Mutating a Nanobody Against an ANTAR Domain-Containing Protein

Target, from a Streptomyces ANTAR domain-containing protein: MAFFAISRSRPLTLLSAADLATENERLERECEQLRRAVASHAVVDQALGAVVALGQIAPEEAWRALRDVSQRTNTKLRTVAEHVLAFAQGAELPEAERLELRRAIARYRR

Starting nanobody: QVQLVESGGGVVQPGRSLRLSCAASGSTSHIQILGWYRQAPGKQRELVASIVVALEVENYADSVKGRFTISRDNSKNTMYLQMNSLKPEDTAVYYCYAREVIRYPDGRVVVRDYWGQGTQVTVSS

This is the structural model for those sequences.
């Protein structure tokens, strides 16, 4: 049994069942990579919300504050976001991150 | 588990100053927010000033910005409200407030609010 399939990287051709399975596996891998990327952004977005609430600053300023903390402490942004979320739930912030977050909020609250 | 006791209220003339104190006792290590609320007769309790303890972020009601200052003395476990340029509209019972946020090892988060008994501030000619 032959199937017709069209992809951006291939001209219109007859594809075997094996060719379709290969393309499906590629698409499944791509979807998984996209899901992981979305999950990572969700953590940062949640931390943005925490900084907006705790710092009384606009979301774009909360993003800049998280970025500043990440850069000044040489800590990955996702890791800072995880620490901020835990802090909002009652955990302590690492001292360097606490100091930099305080300073960043003060810069942007004008 | 946290007790808050206010002091420093009184009767003053407009334009004068008062300093309120709030002594905290008990298990205070999980306090995330400290603040002052007030309630005038016939009105709802309203936020006057607050501080996010670990970040030292201060918030003020618009009606008191520039006149009131919240501060802390960690060595005495005491919070203050410096009230300058007092107006008759500032007449109210002032309450000390604390919010405790505890994260347990099982992941459960418990939030508790604590209130003082209040101290009267009266601003009149």
């Amino acid at each position: 049994m032959a199937f017709f399939a069209i992809s951006r990287s291939r001209p219109l051709t007859l594809l075997s069942a094996a060719d379709l399975a290969t393309e499906n596996e590629r698409l499944e891998r791509e979807c998984e990579q996209l899901r992981r990327a979305v999950a990572s952004h969700a953590v940062v977005d949640q931390a943005l919300g925490a900084v907006v609430a705790l710092g009384q600053i606009a979301p774009e300023e909360a993003w800049r504050a998280l970025r500043d903390v990440s850069q000044r402490t040489n800590t990955k942004l996702r890791t800072v976001a995880e620490h901020v979320l835990a802090f909002a739930q009652g955990a302590e912030l690492p001292e360097a991150e606490r100091l930099e977050l305080r300073r960043a909020i003060a810069r942007y609250r004008r | 588990q946290v007790q808050l006791v206010e002091s420093g209220g009184g009767v003053v003339q407009p334009g004068r100053s008062l300093r309120l104190s709030c002594a905290a006792s008990g298990s205070t290590s999980h306090i995330q927010i400290l603040g002052w609320y007030r309630q005038a007769p016939g009105k709802q309790r309203e936020l006057v000033a607050s501080i996010v303890v670990a970040l030292e972020v201060e918030n003020y009601a618009d009606s008191v910005k520039g006149r009131f200052t919240i501060s802390r003395d960690n060595s005495k476990n005491t919070m203050y409200l410096q009230m300058n340029s007092l107006k008759p509209e500032d007449t109210a019972v002032y309450y000390c407030y604390a919010r405790e946020v505890i994260r347990y090892p099982d992941g459960r988060v418990v939030v508790r609010d604590y209130w003082g008994q209040g101290t009267q501030v009266t601003v009149s000619s």

The site was largely helical. The binder's CDR2 lay against the target's hydrophobic Leu54, Phe87, Leu101 and Ile105 and its charged Arg98, Arg102 and Arg109, while CDR3 met target Gln89 and Gly90. All structures and binding outcomes here were computed, not measured.

Residues are numbered sequentially along each chain, without an antibody numbering scheme. Every mutation was made in the binder, on the best design so far, called the template.

Design 1. Val52Ile enlarged a CDR2 valine that rested against target Leu54. In terms of predicted binding, it was a large step backward from the template. No reliable pose emerged, so contacts could not explain the loss.

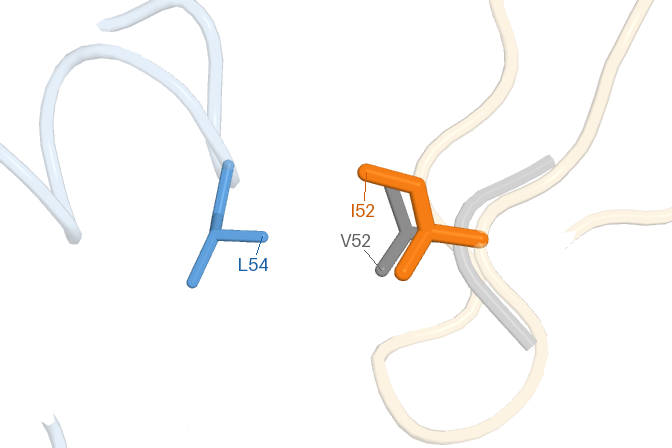
Val52Ile beside target Leu54, with the old side chain gray, the new one orange and target residues blue. The close-ups each come from a single predicted structure, whose polar contacts are dashed; some don't hold up in repeat predictions, and the text doesn't count them.

Design 2. Ala54Gly removed the methyl group of a CDR2 alanine that touched target Phe87 and made a backbone hydrogen bond to target Arg98. The mutation lowered predicted affinity. Glycine only grazed Arg98, and binder Glu56 lost its salt bridge to target Arg102. In this pose, the methyl probably helped to seat the loop.

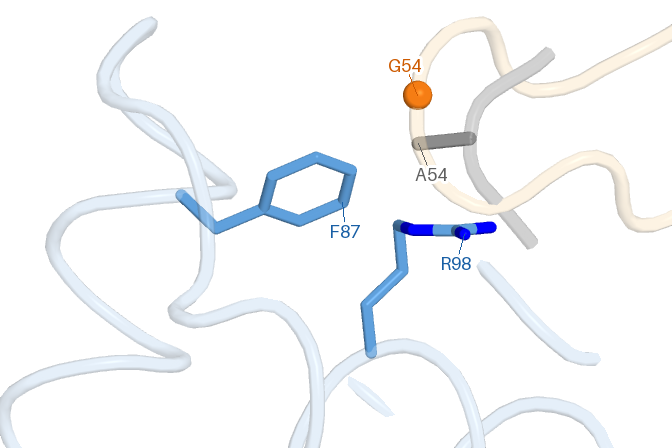
Ala54Gly with target Phe87 and Arg98.

Design 3. Gln32Asn + Val53Ile + Arg103Leu altered all three CDRs. Binder Gln32 had hydrogen-bonded to the backbone of target Phe87, binder Val53 had no lasting contact, and binder Arg103 had packed against and hydrogen-bonded to target Gln89. Modelled binding was sharply down against the template. No dependable pose was found, and no single mutation could be blamed.

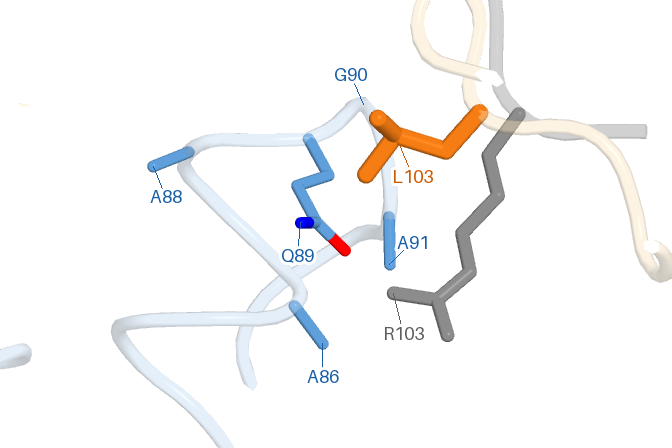
Arg103Leu laid onto the template's pose, near target Ala88, Gln89 and Gly90.

Design 4. Ala54Gly + Val57Leu + Arg103Leu combined two earlier mutations, at positions facing target Phe87, Arg98 and Gln89, with a change to the CDR2 valine that touched target Gly55, Ile105 and Arg109. With these made, binding was expected to improve, and the design became the template. The pose shifted: binder Leu57 lay on target Arg102, Ile105 and Ala106, binder Leu103 on target Leu85, Ala88 and Gln89, and binder Ile33 on target Leu54 and Gln56. The new glycine made little contact, and the salt bridge to target Arg102 disappeared. Broader hydrophobic packing may have outweighed the lost polar contacts, though the credit belonged to the combination.

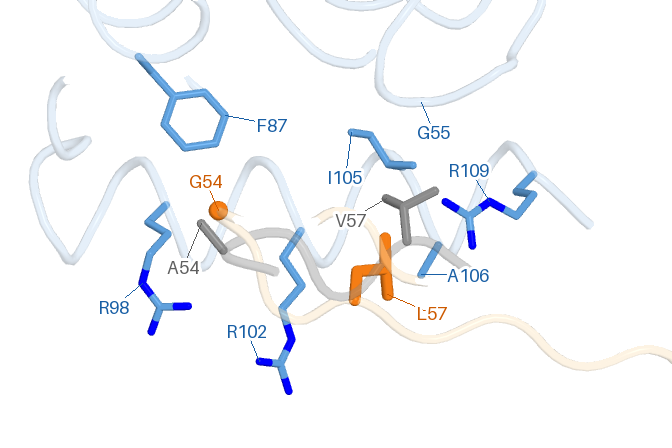
Val57Leu and Ala54Gly with target Phe87, Arg98, Arg102, Ile105 and Ala106.

Design 5. Gly54Gln put a long polar side chain where glycine only brushed target Phe87 and Arg98. It was predicted to be strongly detrimental to binding. Glutamine reached Phe87, but binder Tyr104, Arg108 and Val109 lost contacts with target Gln46. Filling this space in CDR2 may have tilted CDR3 away from its partner.

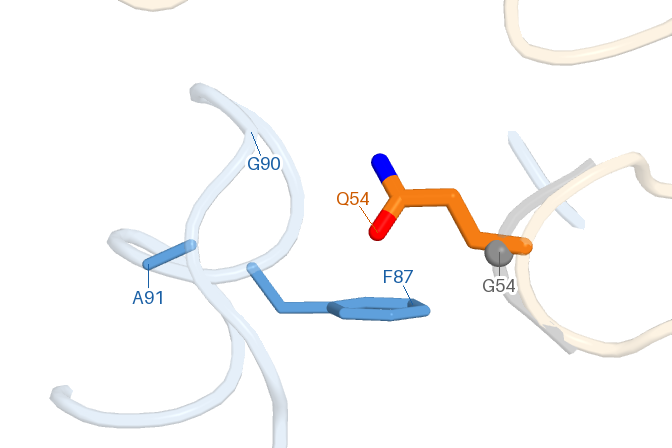
Gly54Gln with target Phe87, Gly90 and Ala91.

Design 6. Arg108Trp replaced a CDR3 arginine whose backbone hydrogen-bonded to target Gln46. For computed binding, this was a step backward. The backbone bond survived and tryptophan found no new partner, so the contacts left the decline unexplained.

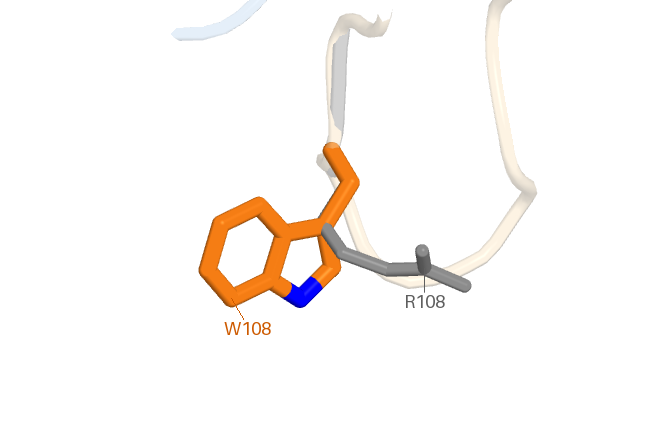
Arg108Trp, with no target residue near enough to be drawn.

Design 7. Val52Ile returned on the shifted template, where the valine lay just within reach of target Leu54 and Arg109. Here it raised predicted affinity and was carried forward. Isoleucine settled against target Leu54 and Ile105, and the backbone of binder Glu58 gained a hydrogen bond to target Arg109. The extra carbon probably filled a hydrophobic gap particular to the new pose. As the contrast with design 1 showed, a rejected mutation can deserve another try once the pose has moved.

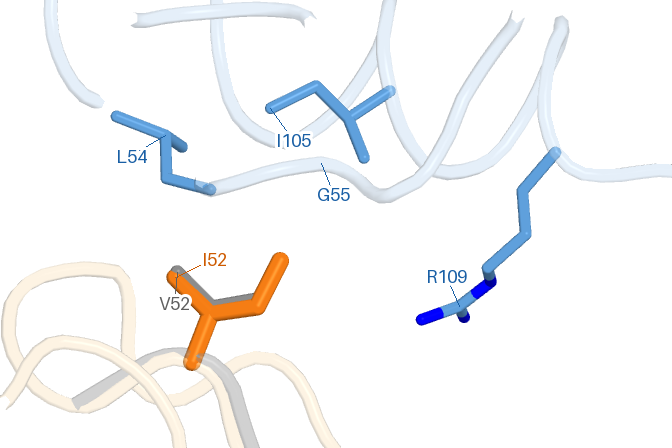
Val52Ile with target Leu54, Gly55, Ile105 and Arg109.

Design 8. Leu103Phe introduced an aromatic ring where the CDR3 leucine touched target Gln46, Leu85 and Gln89. Predicted binding fell far below the template's. Phenylalanine reached target Ala50 and Ala88 but left Gln46, which also lost its hydrogen bonds to the backbones of binder Tyr104 and Arg108. The ring seemed too bulky to fit without displacing the loop.

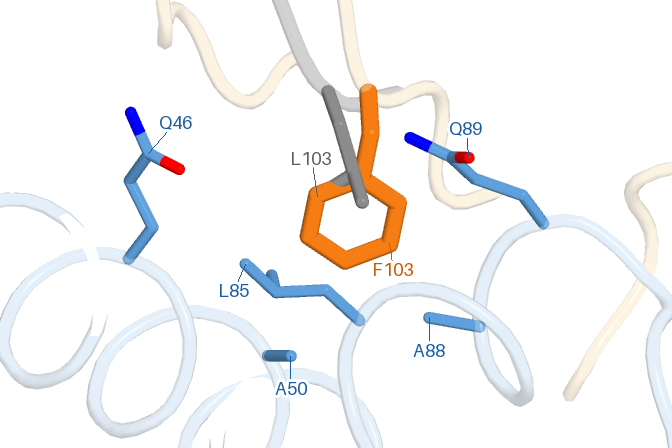
Leu103Phe with target Gln46, Ala50, Leu85, Ala88 and Gln89.

Design 9. Val109Tyr enlarged a CDR3 valine lying on target Gln46 and Gly49. With this change, binding was expected to be severely compromised. Tyrosine spread over target Gly49, Ala50 and Ala53, while binder Leu103 parted from target Gln46 and binder Leu55 from target Arg102. Glycine and alanine make a shallow helix surface, which probably suited the close approach of a compact side chain.

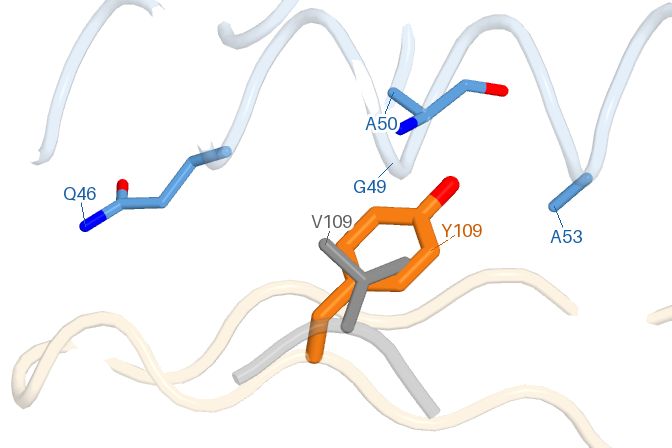
Val109Tyr with target Gln46, Gly49, Ala50 and Ala53.

Design 10. Gly54Val placed a branched hydrophobic residue at the glycine that skimmed target Phe87 and Arg98. It was modelled as highly detrimental to binding. Valine met Phe87, but binder Leu55 came off target Leu101 and binder Glu58 lost its bond to target Arg109. Since glutamine had also fared badly, this pose likely needed glycine's small size or backbone freedom.

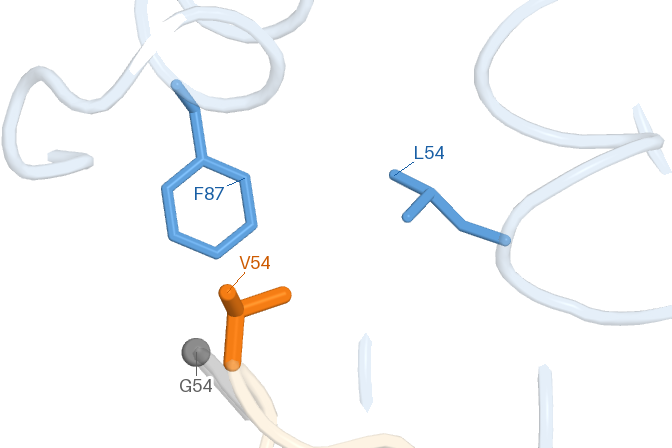
Gly54Val with target Leu54 and Phe87.

Design 11. His30Lys + Ile52Val + Arg99His changed a CDR1 histidine resting on target Gln89, the isoleucine on target Leu54 and Ile105, and a CDR3 arginine hydrogen-bonded to the backbone of target Ala53. In predicted binding, the set was a step back. Lysine bonded to the Gln89 backbone, but the new valine and histidine made only glancing contact. Undoing design 7 plausibly contributed, although the three effects could not be separated.

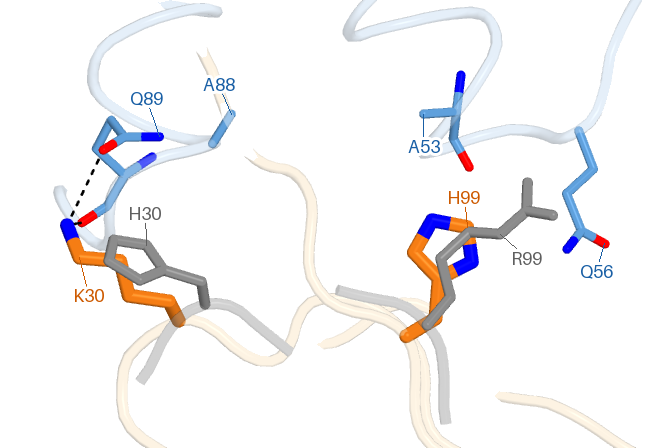
His30Lys and Arg99His with target Ala53, Gln56, Ala88 and Gln89.

Design 12. Gln32Asn shortened a CDR1 glutamine that by now hydrogen-bonded to the backbone of target Ala88. It raised computed affinity and joined the template. Asparagine kept that bond and also packed against target Leu54, as did binder Val101, while binder His30 gained target Gly90. The shorter amide may have drawn the loops closer, offsetting a lost hydrogen bond between binder Tyr97 and target Gln56.

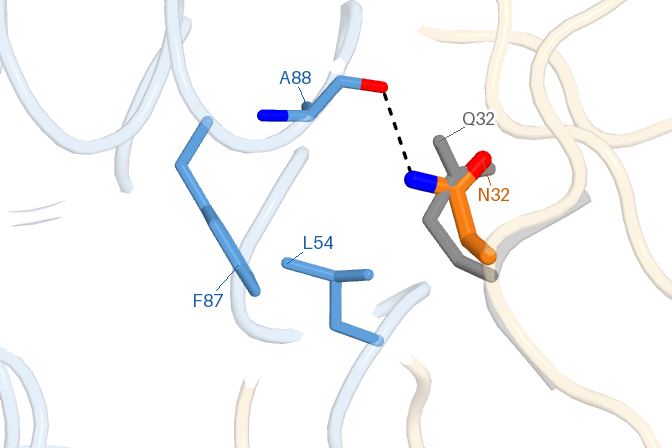
Gln32Asn with target Leu54, Phe87 and Ala88.

Design 13. Tyr104Trp exchanged aromatic rings at a CDR3 position whose backbone bonded to target Gln46. Predicted binding was essentially flat, and the template kept tyrosine. Tryptophan made the same bond, suggesting that the main chain mattered more here than the choice of ring.

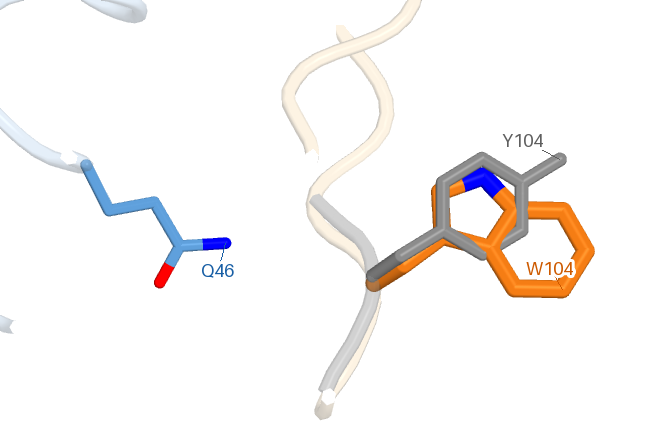
Tyr104Trp with target Gln46.

Design 14. Gly54Ser + Leu57Thr + Arg99Lys altered the glycine near target Phe87, the leucine spanning target Arg102, Ile105, Ala106 and Arg109, and the arginine bonded to target Ala53. Together they were expected to compromise binding badly. No convincing pose remained to inspect. Crowding at the glycine, lost hydrophobic surface and lysine's shorter reach were all possible causes.

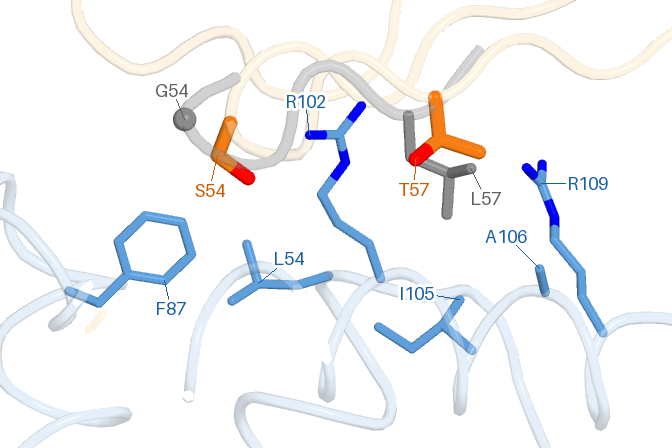
Leu57Thr and Gly54Ser with target Phe87, Arg102, Ile105, Ala106 and Arg109.

Design 15. Gly107Asp added a negative charge at a CDR3 glycine that scarcely met target Gln46. It was predicted to be roughly neutral for binding and was not kept. Aspartate touched target Ala42, but a methyl group offers a carboxylate little, which may be why the added contact brought no benefit.

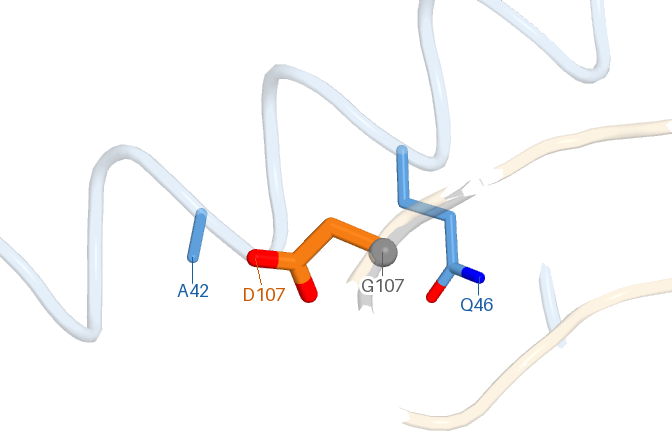
Gly107Asp with target Ala42 and Gln46.

Design 16. Leu57Ile moved the branch point of the side chain covering target Arg102, Ile105, Ala106 and Arg109. In terms of modelled binding, it was a step backward. Isoleucine held only Arg102 and Ile105, and binder Arg99 and Val111 lost their contacts with target Ala53. Leucine, which branches farther from the backbone, apparently fitted along this helix better.

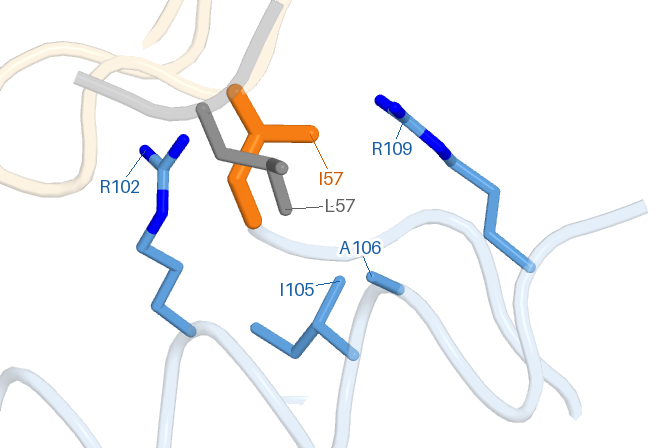
Leu57Ile with target Arg102, Ile105, Ala106 and Arg109.

Design 17. Leu103Tyr brought a hydroxyl-bearing ring to the leucine's place among target Gln46, Leu85 and Gln89. It greatly lowered predicted affinity. Tyrosine kept those neighbours and hydrogen-bonded to Gln46 and, through its backbone, to Gln89, yet binder Tyr104 and Arg108 again lost their backbone bonds to Gln46. As with phenylalanine, the ring probably distorted the loop, and the new bonds did not compensate.

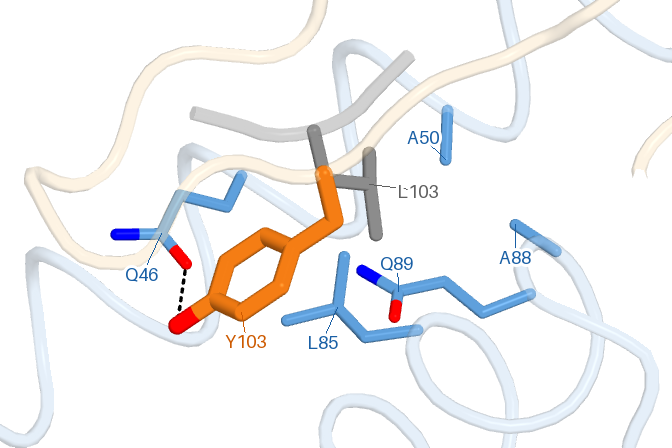
Leu103Tyr with target Gln46, Ala50, Leu85, Ala88 and Gln89.

Design 18. Glu56Val + Leu103Phe + Gly107His changed a CDR2 glutamate whose backbone bonded to target Arg102, the leucine on target Gln46, Leu85 and Gln89, and the glycine beside Gln46. Computed binding was steeply down from the template. Valine kept the backbone bond, and histidine touched target Ala42 and bonded to Gln46. Phenylalanine, however, sat as in design 8, and binder Tyr104 lost its bond to Gln46. Having been harmful alone, the phenylalanine was the likeliest cause.

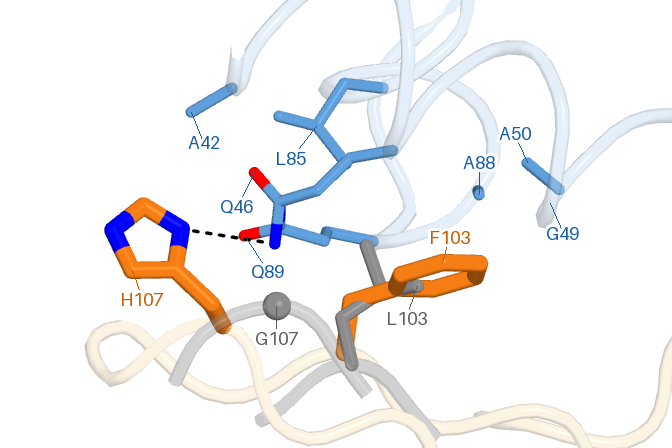
Leu103Phe and Gly107His with target Ala42, Gln46, Ala50, Leu85 and Gln89.

Design 19. Leu55Asp replaced a CDR2 leucine nestled among target Phe87, Arg98, Leu101 and Arg102, with backbone hydrogen bonds to both arginines. With this mutation, binding was expected to be severely compromised. No trustworthy pose was obtained. Despite the nearby positive charges, the pocket probably called for a hydrophobic group, since arginine's carbon stem is itself a packing surface and burying a carboxylate is costly.

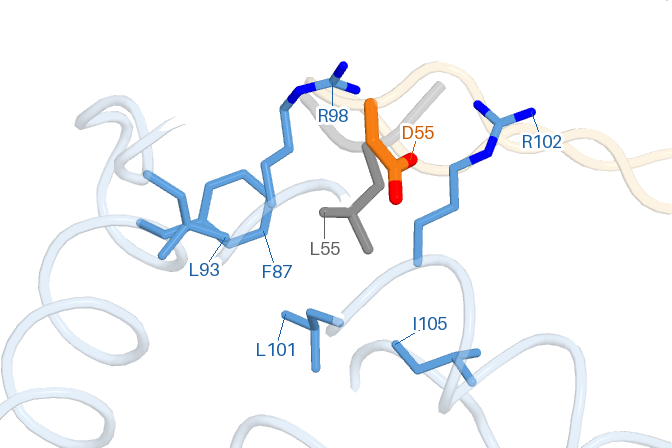
Leu55Asp laid onto the template's pose, among target Phe87, Arg98, Leu101 and Arg102.

The best overall was design 12, carrying Gln32Asn + Val52Ile + Ala54Gly + Val57Leu + Arg103Leu. It was predicted to bind far better than the starting nanobody, and its interface was modelled with confidence.

Final nanobody: QVQLVESGGGVVQPGRSLRLSCAASGSTSHINILGWYRQAPGKQRELVASIIVGLELENYADSVKGRFTISRDNSKNTMYLQMNSLKPEDTAVYYCYAREVILYPDGRVVVRDYWGQGTQVTVSS

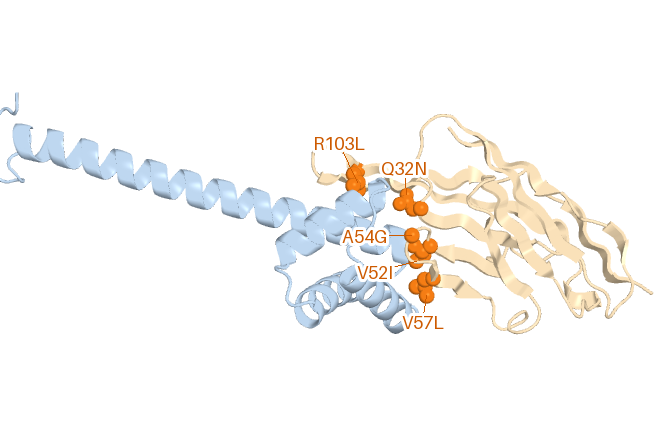
The final complex, with the target pale blue, the binder pale orange and side chains that differ from the start as orange spheres.

Against this target, the predictions favored closely fitted aliphatic side chains. In CDR2, these were binder Leu55 in the pocket by target Phe87 and Leu101, binder Leu57 along the target helix from Arg102 to Arg109, and binder Ile52 against target Leu54 and Ile105. Glycine was preferred at binder position 54, although both it and Ile52 were favored only in the shifted pose. In CDR1, the short amide of binder Asn32 suited the backbone of target Ala88.

In CDR3, the predictions favored leucine at binder position 103 and a compact valine at 109, with the backbones of binder Tyr104 and Arg108 hydrogen-bonded to target Gln46. Binder Arg99, bonded to target Ala53, was retained but never tested alone, while binder positions 104 and 107 each tolerated a substitution without gain. The binder changes to avoid, by these predictions, were aromatic rings at 103, 108 and 109, larger residues at 54, isoleucine at 57 and a negative charge at 55.